# Reading a minibinder's interface with a YopX domain protein

The target is a YopX domain-containing protein from Bacillales, or possibly one domain of it. The site spans several strands and their neighbouring loops, mixing charged and nonpolar side chains.

Target sequence: MIRKGRFALWSDREFELVSYQRQYYLQSDDSLDLKNDFQKMNGNGKIFVKQVSLKDLEDAYEIIPFAMIEGYRFAVEGFNEKSGKVTLVTNNPFVKEKMDVRPYGKFEYIVELPLGEIEVEEDRVPILGFEGLYP

The starting design, a helical minibinder of 72 residues: GAEEELEEALNIIIELLIESGGDPEDVRIDLEQLEEMAEEIIENTDDPDEPQDLHRALYRFLLDIRYFLASQ

A model of the two together, with the target as the first chain:
Amino acid sequence: MIRKGRFALWSDREFELVSYQRQYYLQSDDSLDLKNDFQKMNGNGKIFVKQVSLKDLEDAYEIIPFAMIEGYRFAVEGFNEKSGKVTLVTNNPFVKEKMDVRPYGKFEYIVELPLGEIEVEEDRVPILGFEGLYP
Amino acid sequence: GAEEELEEALNIIIELLIESGGDPEDVRIDLEQLEEMAEEIIENTDDPDEPQDLHRALYRFLLDIRYFLASQ
């Protein structure tokens, strides 16, 4: 499975970082985290959450899976298990000169390719408040 | 609001990139100015959830451009 989304380091462990109604939560699938003030999320029973503020975290970042194709960076938006294809999106307007892509919204171009034809890499990007905002 | 201002800034960078033909020297200077503008937009938003969404959108956009310029 392609790793994607926001994560945080807390107590030397990595957790998914989720937001709901303007609050941040660490999310875990490990019931042992009940000892760390996590609580069961109602209606599921397998998911445990702990409300945090960003200042409680050792680090917080977003993992953005991407692929380089013909010299262009594409973010991996999703994977369709039935077709075996990944959905790839880029903001680079020059991509259409070398690749058969479709416009997608105002600033994006999209293409679907088989997972076996690409090499998925990860960019790790700090969320606002943790590191320099721009490379 | 702040989202519309960021969209205008992104349109400007796209137009400059196209106009320059992707020349790193021409685009790098304008990109640095756009990054400063984007930081000001993010800092001045009045919606507490909006800064993170704007930061994510800008950073993803800038990564695509930065990788492209590095590959020229």

Nothing here is measured at the bench: every structure and every effect on binding is a computer prediction. Each mutant is made from, and compared with, the best design so far, called the parent. Residues belong to the binder unless marked as the target's.

## The charged middle of the third helix

True or false: Glu7 to Asp, Glu35 to Ala, Arg60 to Glu and Phe61 to Tyr together make a weaker binder. True, predicted binding is far weaker. In the parent, Glu7 and Arg60 form salt bridges with target Lys106 and Glu77 respectively, while Glu35 meets target Tyr134 and Phe61 meets target Asn91. Reversing the charge at position 60 could turn attraction into repulsion, but the mutant cannot be placed reliably, and no edit can be singled out.

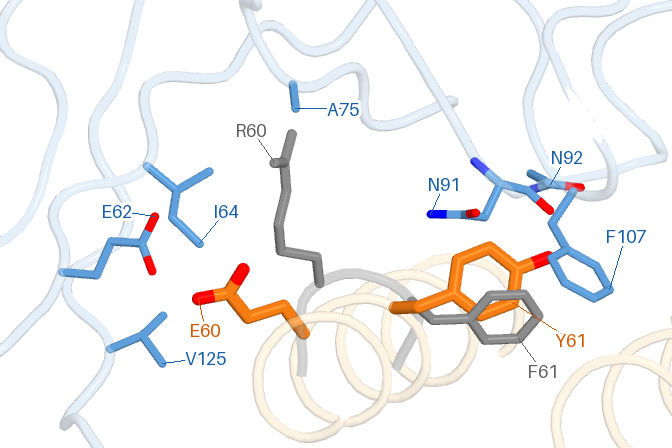
Arg60 to Glu and Phe61 to Tyr, laid onto the parent's pose near target Glu62, Ile64 and Asn91, with old side chains gray, new ones orange and target residues blue. The close-ups each come from a single predicted structure, whose polar contacts are dashed; the text follows the consensus of the predictions, so the two can differ.

True or false: Arg56 to Ser strengthens binding. True, predicted binding improves. Arginine pairs with target Glu62 but also lies close to the positive charge of target Arg6. Small, neutral serine hydrogen-bonds to both, and target Arg6 gains a salt bridge with binder Asp53 and a hydrogen bond to the backbone of binder Gln52. Relief of repulsion is a likely explanation. This mutant becomes the parent.

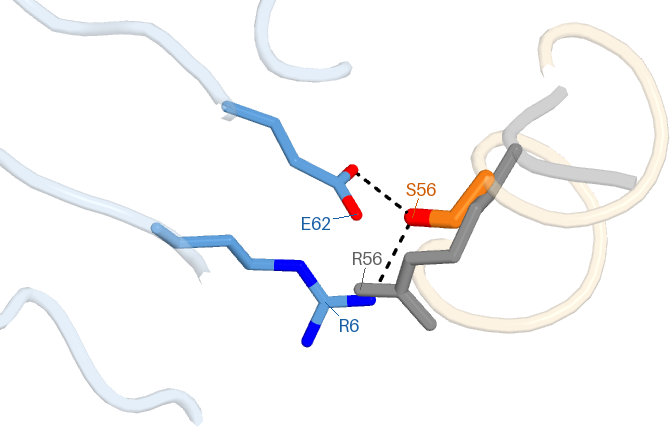
Arg56 to Ser beside target Arg6 and Glu62.

Would Leu17 to Met, Pro51 to Ala, Ser56 to Ala and Leu63 to Tyr leave binding unaffected? No, it is predicted to drop. Alanine cannot make serine's hydrogen bonds to target Arg6 and Glu62, and Tyr63 keeps leucine's contact with target Arg73 but loses target Asp123. Met17 adds contact with target Pro93, while position 51 still only grazes target Leu128. The missing hydrogen bonds are plausible culprits, though not isolated here.

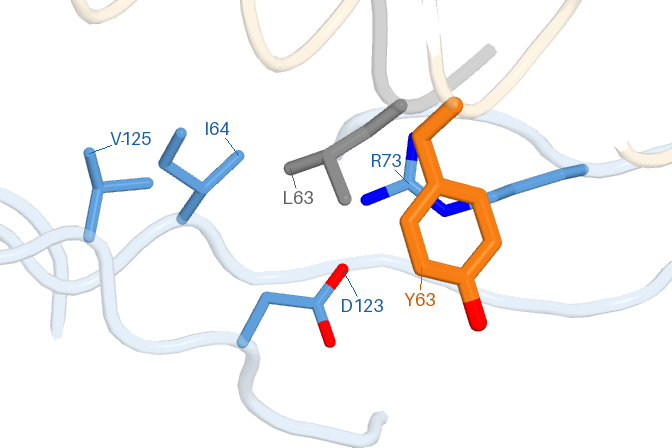
Leu63 to Tyr among target Ile64, Arg73, Asp123 and Val125.

## Around the target's aromatic residues

Suppose we change Asn11 to Trp. Is that an upgrade? No, it is a large predicted downgrade. Asn11, on the first helix, rests against target Phe107. Another ring might seem a natural partner, yet the mutant has no dependable placement on the target. Perhaps tryptophan is too bulky for this spot.

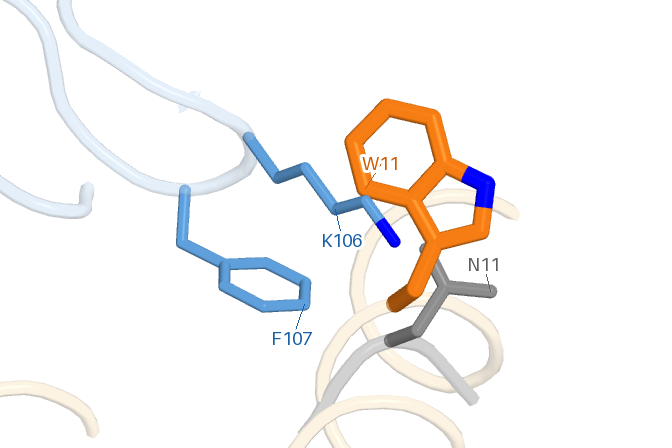
Asn11 to Trp near target Lys106 and Phe107.

True or false: Phe68 to Trp weakens the binder. False, its modelled binding is far stronger. Near the end of the third helix, both side chains lie against target Tyr72, Asn92 and Phe94, but the broader tryptophan ring probably covers this patch more fully. Nearby, Ile65 now reaches target Asn92, and Ser71 hydrogen-bonds to the backbone of target Gly71. Trp68 joins Ser56 in the parent.

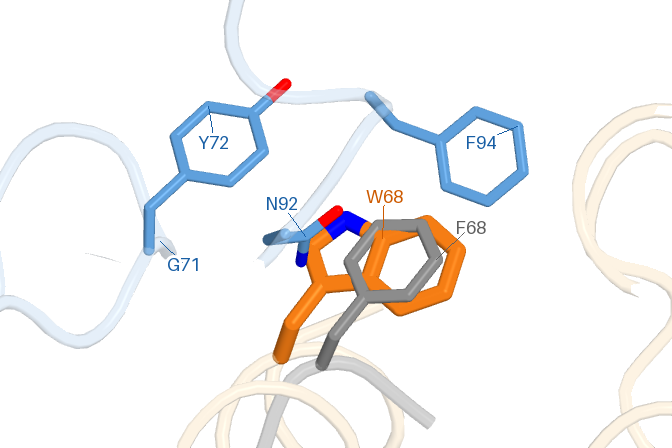
Phe68 to Trp with target Gly71, Tyr72, Asn92 and Phe94.

True or false: Leu17 to Phe tightens binding. False, it is predicted to become far weaker. From the first helix, leucine touches target Phe94, and phenylalanine adds target Pro93. Elsewhere, however, Glu7 loses its salt bridge with target Lys106, and Asp64 loses a hydrogen bond to target Asn91. The ring may gain its local contact by nudging the binder out of position.

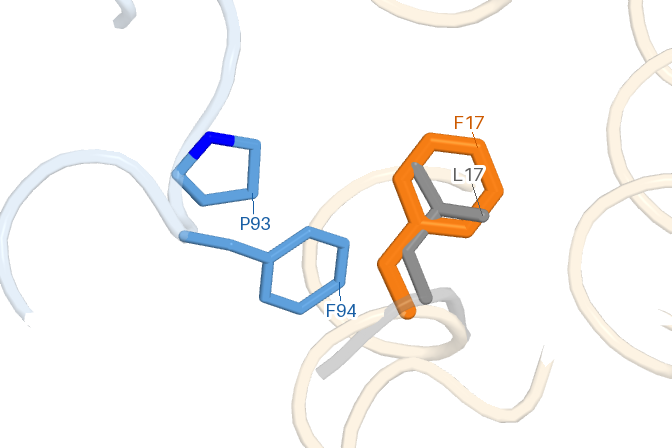
Leu17 to Phe beside target Pro93 and Phe94.

Is it true that Ser71 to Ala leaves binding unaffected? Yes, the prediction is essentially the same. Alanine stays against target Gly71 but gives up serine's hydrogen bond to that residue's backbone. This bond at the binder's tip seems dispensable, perhaps because water can take its place. The parent keeps serine.

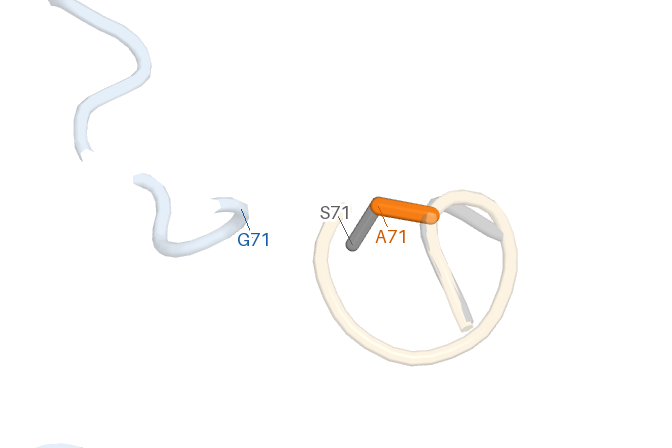
Ser71 to Ala next to target Gly71.

Suppose the edit is Ile14 to Tyr. Does binding benefit? No, the prediction is a steep downgrade. Tyrosine keeps isoleucine's contacts with target Pro93 and Phe107 and adds a hydrogen bond to target Tyr109. Yet Glu7 comes away from target Phe107, and Asp64 again loses a hydrogen bond to target Asn91. As at position 17, extra bulk on the first helix appears to disturb the wider fit.

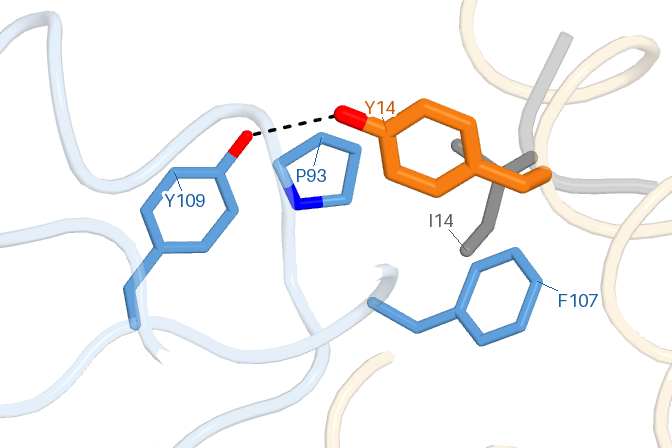
Ile14 to Tyr among target Pro93, Phe107 and Tyr109.

## Side chains that meet the target's backbone

True or false: Gln52 to Tyr makes a weaker binder. True, and the computed loss is large. Early in the third helix, glutamine lies against target Arg6, Ile127 and Leu128 and hydrogen-bonds to the backbone of the last. Tyrosine retains only target Ile127. A slim, flexible amide can presumably reach a backbone group that the rigid ring cannot.

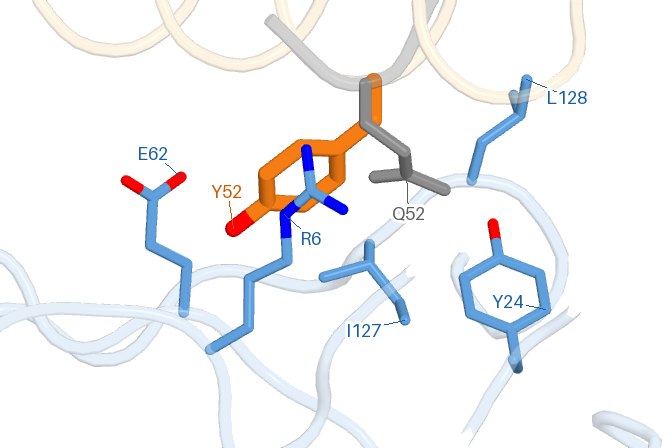
Gln52 to Tyr near target Arg6, Ile127 and Leu128.

True or false: Asn11 to Glu, Pro48 to Glu, Gln52 to Glu and Leu63 to Arg strengthen binding. False, predicted binding falls sharply, and no trustworthy arrangement of the complex emerges. Every edit puts a charge on a neutral contact residue. Asn11 faces the ring of target Phe107, Pro48 target Arg22, Gln52 the backbone of target Leu128, and Leu63 target Arg73 and Asp123. Stripping water from new charges may be costly, but their separate effects are unknown.

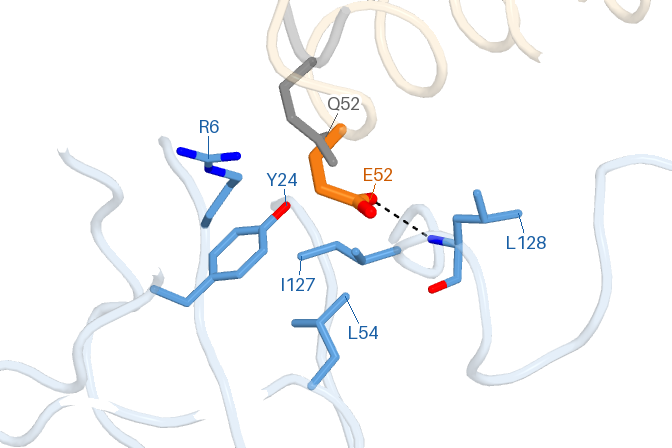
Gln52 to Glu near target Arg6, Tyr24, Ile127 and Leu128.

Would binding be indifferent to Glu7 to Leu, Ile14 to Phe, Gly22 to Pro and Asp64 to Ser? No, it is expected to drop a long way. The edits remove the charges that pair Glu7 with target Lys106 and Asp64 with target Arg73, enlarge the side chain facing target Pro93, and put a rigid proline in a binder loop. Any of these could matter, and the mutant's position is too uncertain to reveal new contacts.

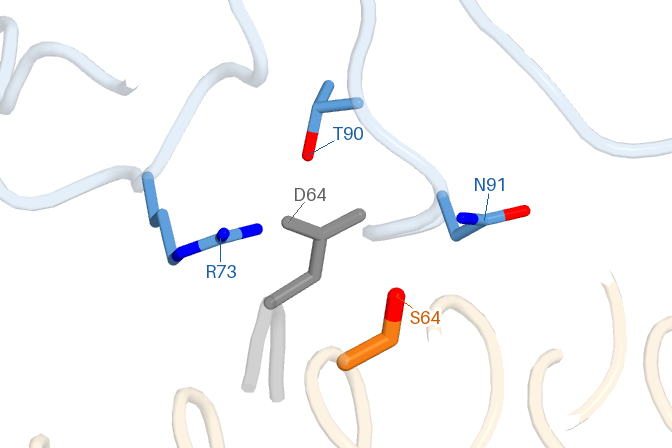
Asp64 to Ser, laid onto the parent's pose beside target Arg73, Thr90 and Asn91.

## Nonpolar contacts along the helices

Suppose we change Leu10 to Ile. Is that an upgrade? No, it is predicted to be more of a wash. Both isomers sit against target Phe107, although neighbouring Asn11 loses its contact with that ring. Either medium-sized nonpolar side chain seems to serve, and the parent stays as it is.

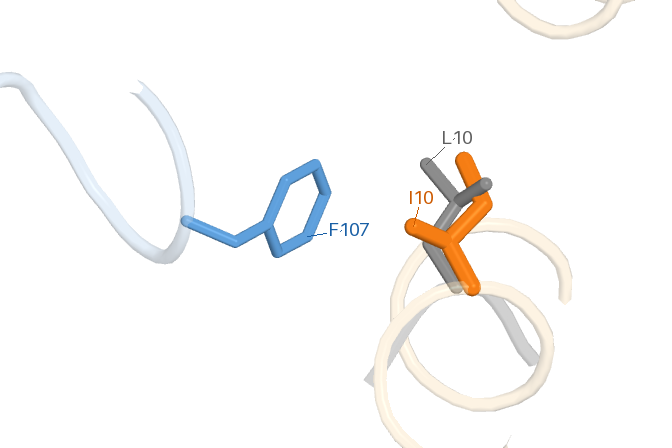
Leu10 to Ile against target Phe107.

True or false: Tyr59 to Met weakens binding. False, predicted binding barely shifts. Tyrosine, midway along the third helix, covers target Val125 and Pro126, whereas methionine touches only the valine. An aromatic ring therefore looks unnecessary here, though the edit is not carried forward.

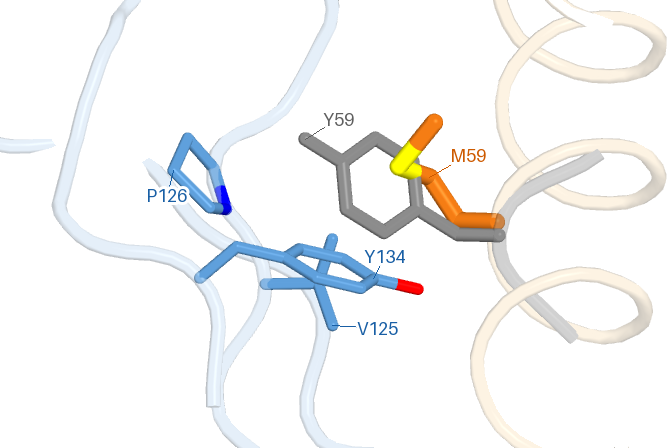
Tyr59 to Met with target Val125, Pro126 and Tyr134.

True or false: Ile18 to Glu improves binding. False, modelled binding is much weaker. Isoleucine, on the first helix, leans on target Pro93, while glutamate finds no lasting partner on the target. Asp64 also loses packing and a hydrogen bond with target Asn91. A carboxylate prefers water to a nonpolar proline ring, which probably loosens the binder's hold on this loop.

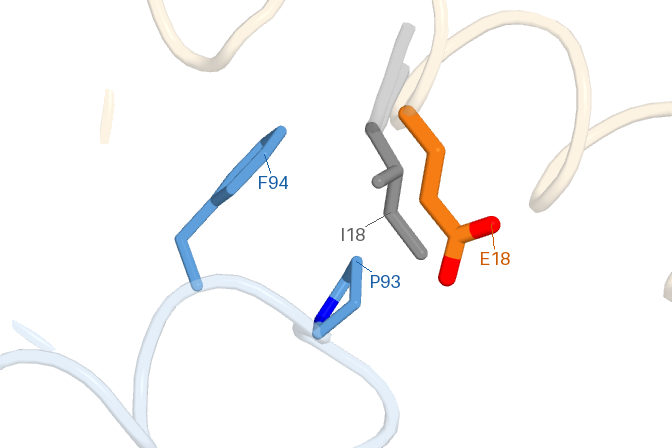
Ile18 to Glu near target Pro93 and Phe94.

## The two ends of the third helix

Is it true that Asp49 to Leu, Pro51 to Val, Phe61 to Ala and Ile65 to Leu leave binding alone? No, the predicted drop is large. Position 49 trades a hydrogen bond to the backbone of target Arg22 for packing against that residue and target Tyr24. The other edited positions keep their partners. On the first helix, though, Glu7 loses target Lys106 and Phe107, and Ile14 loses target Pro93. The binder may shift as a whole, with no single edit identifiable as the cause.

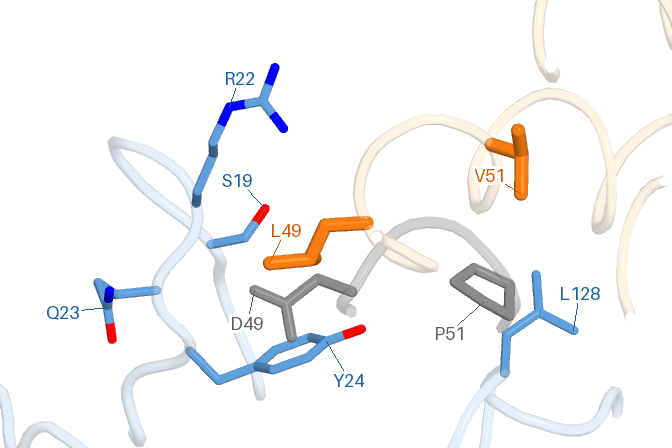
Asp49 to Leu and Pro51 to Val near target Arg22, Tyr24 and Leu128, with the parent laid onto the mutant's pose.

Suppose we combine Leu10 to Ile, Pro51 to Ala, Tyr59 to Gln and Tyr67 to Lys. Is that an upgrade? Yes, predicted binding improves. Lysine keeps tyrosine's contacts with target Phe66, Met68 and Arg73 and replaces a hydrogen bond to target Asp123 with a salt bridge, a sensible use of a hydrocarbon chain with a charged tip. Ile10 still meets target Phe107, Ala51 skims target Leu128, and Gln59 retains target Val125. Elsewhere, Asp47 gains a salt bridge with target Arg22. Lysine is an appealing explanation, but the credit belongs to the set, and all four edits enter the parent.

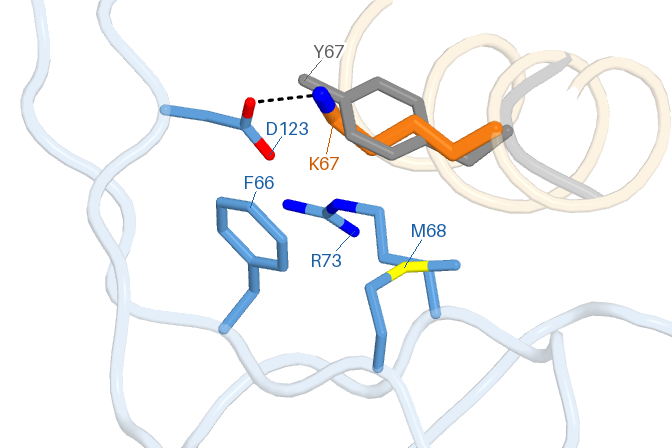
Tyr67 to Lys among target Phe66, Met68, Arg73 and Asp123.

True or false: Pro48 to Glu makes the binder weaker. False, computed binding hardly moves. Proline, at the start of the third helix, rests on target Arg22. Glutamate instead lies against target Tyr24 and hydrogen-bonds to it, without pairing with the arginine. The exchange appears even, and the parent keeps proline.

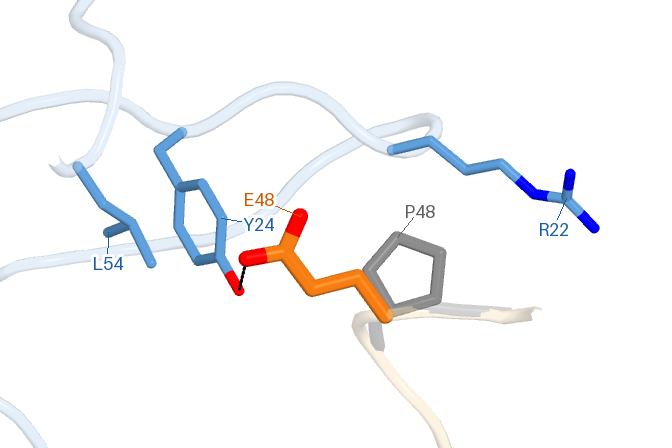
Pro48 to Glu near target Arg22, Tyr24 and Leu54.

True or false: Ser71 to His strengthens binding. False, it is predicted to be essentially unchanged. Histidine still touches target Gly71 and adds target Met68, but lacks serine's hydrogen bond to the target backbone. As with alanine, the result suggests a tolerant position, and serine stays.

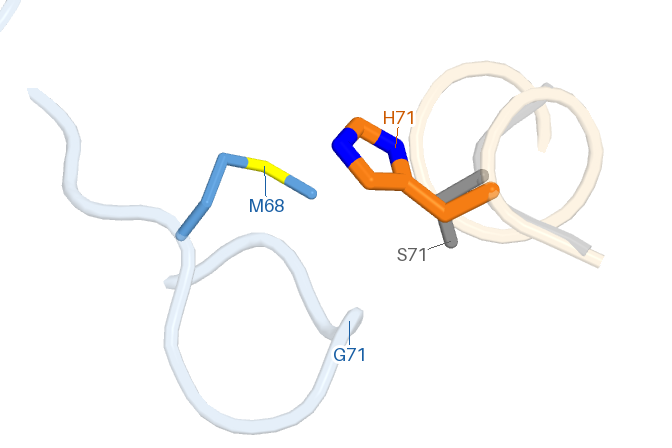
Ser71 to His beside target Met68 and Gly71.

## The interface as a whole

The best design of the series carries Leu10 to Ile, Pro51 to Ala, Arg56 to Ser, Tyr59 to Gln, Tyr67 to Lys and Phe68 to Trp. Its predicted binding is far better than that of the start, and its interface is modelled with confidence.

Its sequence: GAEEELEEAINIIIELLIESGGDPEDVRIDLEQLEEMAEEIIENTDDPDEAQDLHSALQRFLLDIRKWLASQ

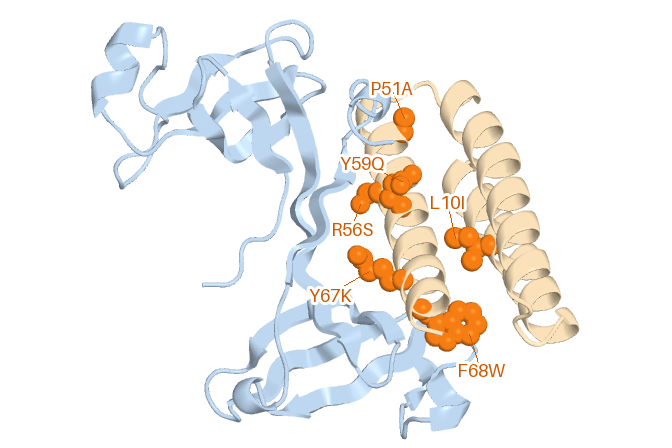
The whole final complex, with the target pale blue, the binder pale orange and side chains that differ from the start as orange spheres.

So what does this target want? The predictions favor an interface carried mainly by the third helix. The clearest preferences are a broad tryptophan at 68, against target Tyr72, Asn92 and Phe94, and a small, neutral hydrogen-bonding side chain at 56, by target Arg6 and Glu62. They also favor keeping glutamine at 52 to reach the target backbone. Acidic Asp64 facing target Arg73 and basic Lys67 facing target Asp123 suit the model, although neither is tested alone.

On the first helix, the predictions favor medium-sized aliphatic side chains at 10, 14, 17 and 18, against target Pro93, Phe94 and Phe107. Binder positions 48, 59 and 71 allow some freedom. The choices to avoid, as modelled, are bulky rings at 11, 14, 17 and 52, a negative charge at 18, and a positive charge at 56 beside target Arg6.